Student: The target is a MarR family transcriptional regulator from Cellvibrionaceae, with this sequence: MPSQPPPAGFPTLVANIHRFFSATLFRNLRADGISLTPSQWRVIAHLNHGNGPTQSELAERLLMEKAPLGTLLDKLEQNGLVERRADERDRRVRRVYMTPAAAPLLPIIEQQALQLRQQCVDGLTPGEVETLTNLLDRVQNNLLGIRQQLSAPASDSSD

The starting design is a minibinder of 76 residues: MNFSQVLSELLRNPASAFSYDTLEEFQKIMMKGKREMKANPKSPEETARFYEDWGLAKEIVLGWQDEAMPREKAAQ

Modelled complex:
Amino acid sequence: MPSQPPPAGFPTLVANIHRFFSATLFRNLRADGISLTPSQWRVIAHLNHGNGPTQSELAERLLMEKAPLGTLLDKLEQNGLVERRADERDRRVRRVYMTPAAAPLLPIIEQQALQLRQQCVDGLTPGEVETLTNLLDRVQNNLLGIRQQLSAPASDSSD
Amino acid sequence: MNFSQVLSELLRNPASAFSYDTLEEFQKIMMKGKREMKANPKSPEETARFYEDWGLAKEIVLGWQDEAMPREKAAQ
Repeated sequence: MPSQPPPAGFPTLVANIHRFFSATLFRNLRADGISLTPSQWRVIAHLNHGNGPTQSELAERLLMEKAPLGTLLDKLEQNGLVERRADERDRRVRRVYMTPAAAPLLPIIEQQALQLRQQCVDGLTPGEVETLTNLLDRVQNNLLGIRQQLSAPASDSSD
Repeated sequence: MNFSQVLSELLRNPASAFSYDTLEEFQKIMMKGKREMKANPKSPEETARFYEDWGLAKEIVLGWQDEAMPREKAAQ
């Protein structure tokens, strides 16, 4: 049974799988007439989760600076996918909302992401997919454990 | 709480360990730490490590947000 060290290239393989999945998803969306960038999609996804944040609140959710987010929102608003409205309780506060035009995109994107997840494991059995997932989880947990031991805040060099 | 403590919490715990409000507070602390490092950089090695760690923390938080959002969108 396997006791060999892992192949030298597996971390690169994992990184490439992530990159190829994302690139393929957005290429497929573009072929279907949905011309969103990953950043634009992330804004829409976060608004779907919690509609009506202020621009400052949304920037924090996206871990972005306010100015780049403002530019991204300007583009989304120009495309009719987002709008900014005065808050009902304080008209000086502006809140960000998905428009009705954005709503139909969500199930389409979700279905294409699901379909791509199924396609990328074509030829694997359900048991093989489960094993792959469990093995990757174990590797991730090993790395997180190593990092916690090495990256202990403020005391790393004194231990 | 500072950024190093937020990163430590993110590395030690699954997404289910944190309320929505706690994750929002973590995100505020992350943004504050980034602004502070930009304003007052440290040595080149320390600064590079900070931005690598910050990028890692960002990927963790955004991944958790995406995981919760598609399955919970009906609550909006």

What is the site like?

Tutor: Target Leu63, Met64 and Glu65 lie in a loop just after the helical Glu60, Arg61 and Leu62. Other target helices contribute mostly polar residues, including Arg42, His46, His49, Arg117 and Arg147. All the structures and outcomes here come from computation, and none is measured.

Student: What happens with Lys58Trp, in binder helix 3?

Tutor: The starting design cannot be placed reliably on the target, so the partners of Lys58 are unknown. Computed binding goes down. The variant's placement is also uncertain, so contacts cannot explain the cost of trading a flexible, charged chain for a bulky ring.

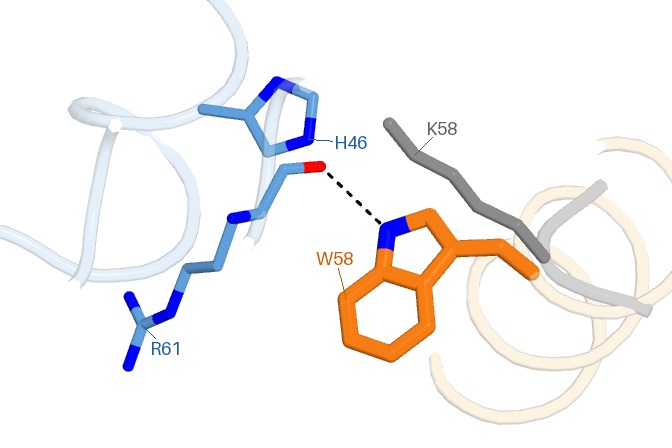
Lys58Trp with the old binder laid onto the new pose, showing the old side chain in gray, the new one in orange, and target His46 and Arg61 in blue. These views use one predicted model apiece and draw its polar contacts as dashes; the description keeps to bonds found in a majority of the models.

Student: And Arg49Thr, in the same helix?

Tutor: Binder Arg49 likewise has no known partner. The variant ranks about level with the start. Threonine makes no lasting contact with the target, and the substitution is not kept.

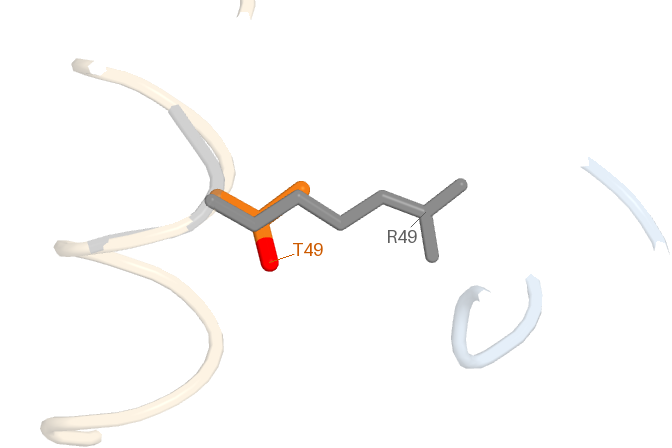
Arg49Thr with the old binder overlaid on the new pose and no target residue near enough to draw.

Student: What about Val61Leu, further along helix 3?

Tutor: What the valine touches is unresolved. Computed binding is essentially unchanged. The longer leucine only grazes target Leu63, probably too lightly to matter.

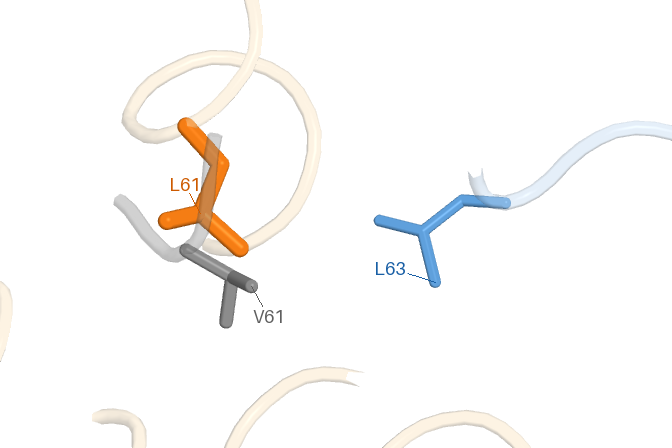
Val61Leu beside target Leu63.

Student: How does Met31Ala fare, in binder helix 2?

Tutor: Met31 has no assignable contacts at this stage. The calculation favors neither version. Alanine rests against target Glu60, so even a methyl group can reach the target from here, though with no predicted gain.

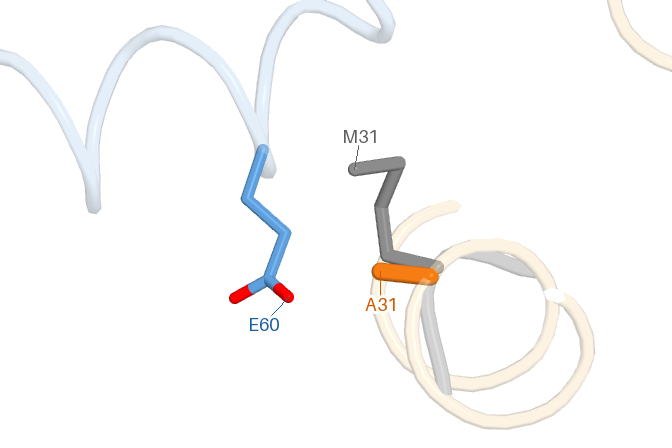
Met31Ala near target Glu60, with the old binder laid onto the new pose.

Student: And Arg35Tyr, a turn further on?

Tutor: The arginine's partners are undetermined, and the rank stays about the same. The tyrosine ring finds no consistent hold on the target, which may be why it adds nothing.

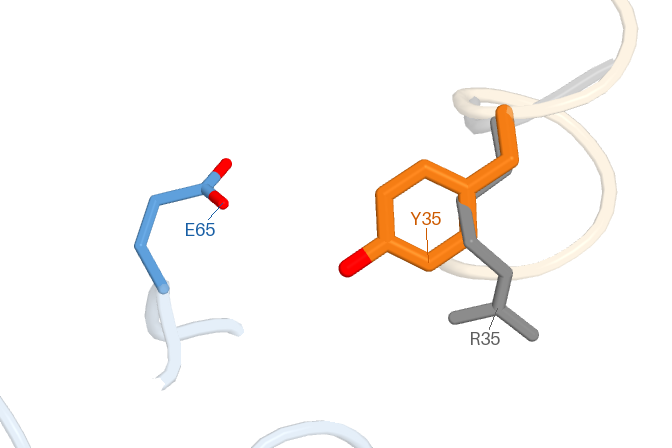
Arg35Tyr near target Glu65, with the old binder overlaid on the new pose.

Student: Back at binder position 31, what does Met31Tyr do?

Tutor: It replaces the same unplaced methionine, and the design is predicted to bind more weakly. No dependable pose emerges. Since alanine is tolerated, a large, rigid ring may be harder to accommodate here than a small or flexible side chain.

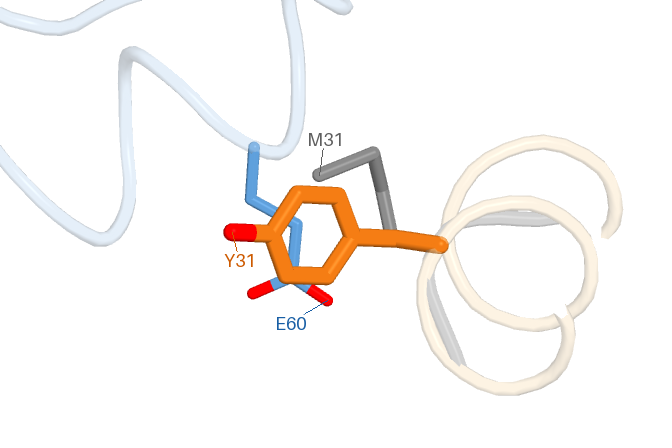
Met31Tyr near target Glu60, with the old binder superimposed on the new pose.

Student: What about Lys58Thr, in helix 3?

Tutor: With the lysine's contacts still unknown, computed binding holds roughly steady. The variant has no reliable placement either, so this says little about what the position needs in a settled interface.

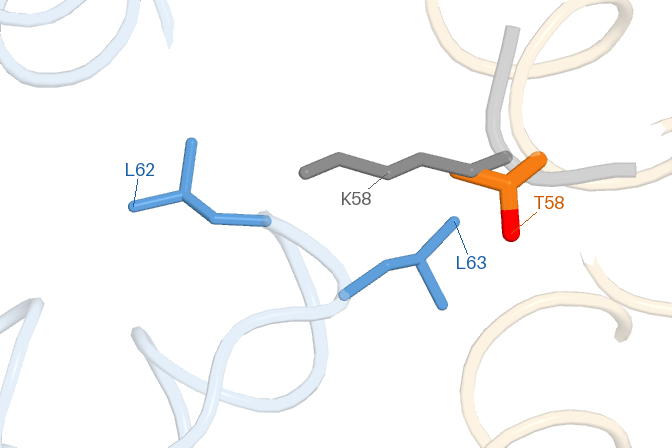
Lys58Thr with target Leu62 and Leu63.

Student: And Met30Ser, in helix 2?

Tutor: No partner can be assigned to binder Met30 here. The substitution is disfavored by the calculation, and the pose remains uncertain. Serine removes nonpolar surface and generally supports a helix less well, but either explanation is only an inference.

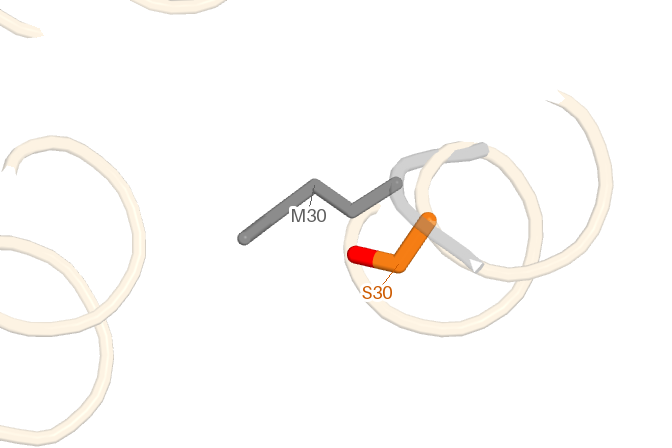
Met30Ser with the old binder laid onto the new pose and no target residue within drawing range.

Student: What does Arg12Thr do in binder helix 1?

Tutor: The contacts of Arg12 are unclear. The variant ranks much like the start, and removing this positive charge leaves the placement unresolved.

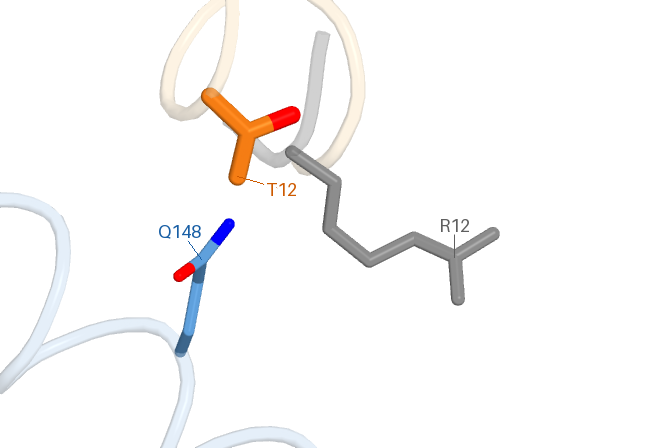
Arg12Thr beside target Gln148.

Student: And removing a negative charge, with Asp66Ser?

Tutor: This aspartate in binder helix 3 has no established partner in the starting design. Computed binding hardly moves, and there is no trustworthy pose from which to read the serine's contacts.

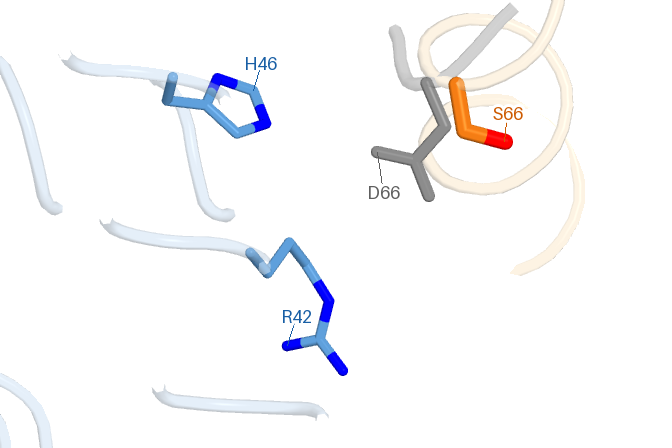
Asp66Ser with target Arg42 and His46.

Student: How about Arg71Asn, late in helix 3?

Tutor: Again the old contacts are unknown, and the calculation shows no real preference. With the shorter, neutral asparagine, the binder still lacks a definite position.

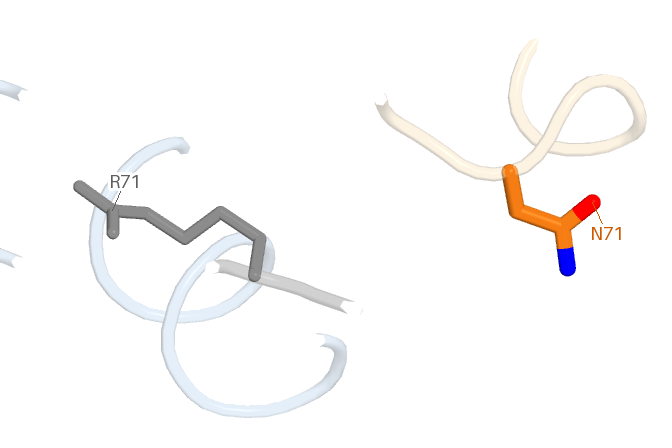
Arg71Asn with the old binder overlaid on the new pose and no target residue close enough to show.

Student: What comes of Trp54Phe, also in helix 3?

Tutor: The tryptophan's target neighbors are uncertain. The smaller aromatic ranks about the same, with no clearer placement. None of the substitutions so far is carried forward, so the starting design remains the current lead.

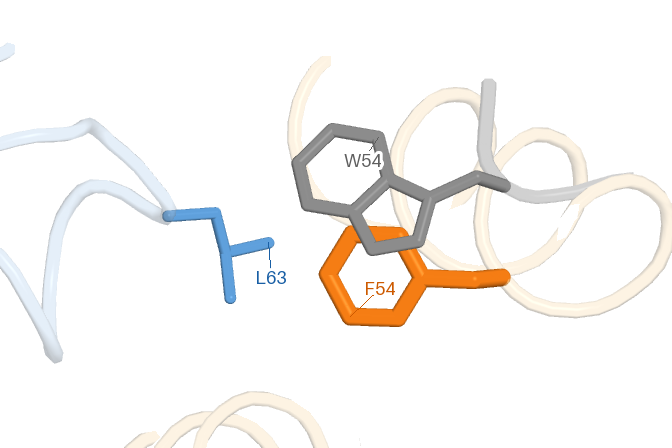
Trp54Phe beside target Leu63.

Student: The next step is Pro70Glu. What happens?

Tutor: Pro70 sits in binder helix 3, with no known target contact. Computed binding goes up, and this becomes the current lead. Glu70 makes no persistent contact in this model, so its contacts do not explain the gain. Proline lacks the backbone NH used in helical hydrogen bonds, and replacing it may let the helix lie better against the target.

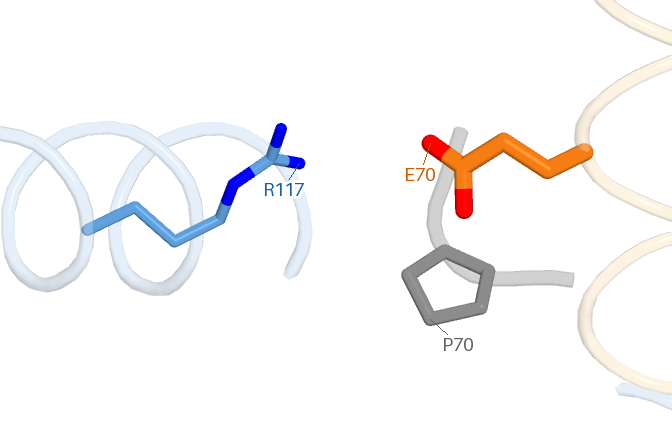
Pro70Glu near target Arg117, with the old binder laid onto the new pose.

Student: On that background, what does Glu24Asp do?

Tutor: Glu24, in binder helix 2, lies against target Arg61 and forms a salt bridge with it. The variant ranks lower than the current lead, and it can no longer be placed reliably. Aspartate keeps the charge but is one methylene shorter, suggesting that reach matters. Glu24 stays.

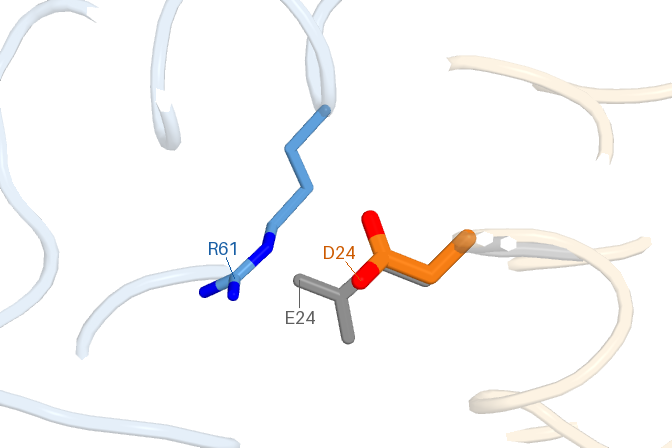
Glu24Asp beside target Arg61.

Student: And Gln27Ala, a turn along that helix?

Tutor: Binder Gln27 hydrogen bonds to the backbone of target Arg61 and touches both that residue and target Leu63. The variant is predicted to bind far more tightly, making Pro70Glu+Gln27Ala the current lead.

Ala27 keeps only the contact with target Leu63, but others appear elsewhere. Binder Lys28 meets target Glu60, binder Leu62 settles against target Arg42, and binder Gln65 now hydrogen bonds to the backbone of target Arg61. The smaller side chain probably lets both helices seat more closely, outweighing the hydrogen bond it gives up.

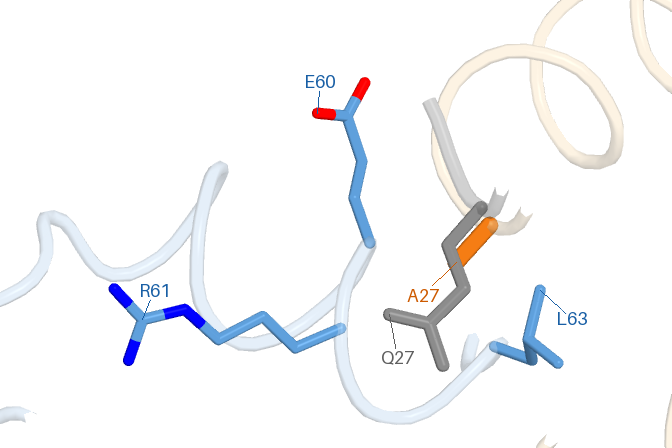
Gln27Ala with target Glu60, Arg61 and Leu63.

Student: What does Lys58Leu do to the current lead?

Tutor: Here Lys58, in binder helix 3, lies along target Leu63 and hydrogen bonds to its backbone. Computed binding goes down, so lysine stays. Leucine still touches target Leu63, but its side chain cannot donate a hydrogen bond, and binder Leu62 loses its packing against target Leu62 and Leu63. In this pose, the lysine's bond may help hold the next helical turn in place.

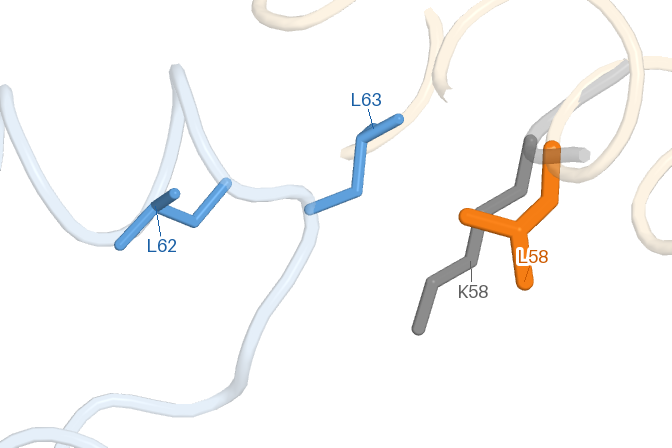
Lys58Leu with target Leu62 and Leu63.

Student: And Lys58Ile?

Tutor: It replaces the same lysine, with its packing and backbone hydrogen bond at target Leu63. The design ranks far lower and is not kept. Isoleucine retains the packing without the bond, and binder Leu62 loses contact with target Leu62.

These contacts do not explain why the fall exceeds leucine's. Branching next to the backbone might fit this pose poorly. Threonine also branches there and changes little, but that comparison is with the starting design, which has no settled pose to disturb.

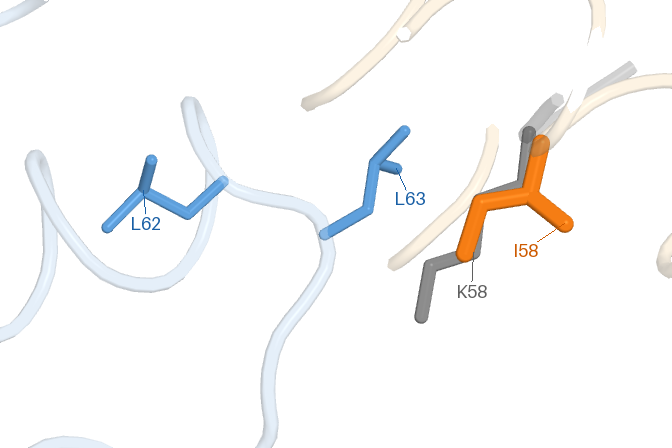
Lys58Ile with target Leu62 and Leu63.

Student: Which design is best overall?

Tutor: Gln27Ala+Pro70Glu, which ranks far above the start and has a confidently predicted interface. Its sequence is: MNFSQVLSELLRNPASAFSYDTLEEFAKIMMKGKREMKANPKSPEETARFYEDWGLAKEIVLGWQDEAMEREKAAQ

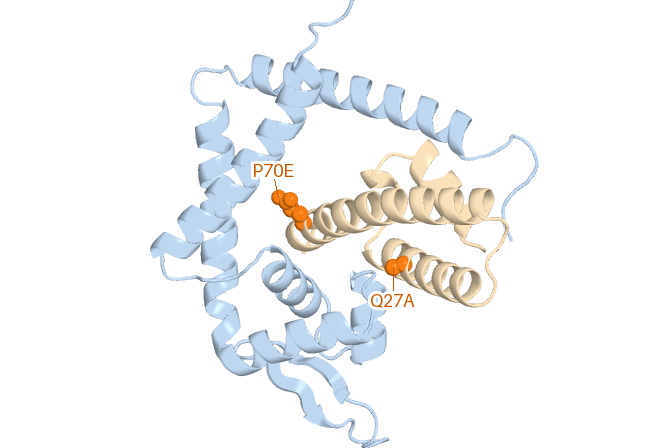
The whole final complex, with the target pale blue, the binder pale orange, and the side chains from Gln27Ala+Pro70Glu as orange spheres.

Student: So what does this target want from a binder?

Tutor: The predictions favor two helices fitted around target Leu63, which is contacted by binder Ala27, Met30, Met31, Trp54, Lys58, Val61 and Leu62. They prefer a small side chain at binder position 27 and lysine at 58, whose long chain packs while its tip can hydrogen bond to the target loop.

Around that patch, the model pairs opposite charges. Binder position 24 favors glutamate over aspartate opposite target Arg61. Position 70 favors glutamate over proline, and in the final complex it forms a salt bridge with target Arg117. Binder Asp53 and Asp66 pair with target Arg147 and Arg42, while binder Lys34, Arg35 and Lys73 pair with target Glu65, Glu60 and Glu110, respectively. Binder Tyr20 and Met69 cover target His46 and His49. No step tests these further contacts in the settled pose, so their individual worth is unknown.

The calculation disfavors swapping binder Lys58 for leucine or especially isoleucine, and shortening Glu24. On the less certain evidence of the starting design, it also argues against tryptophan at binder position 58, tyrosine at 31 and serine at 30.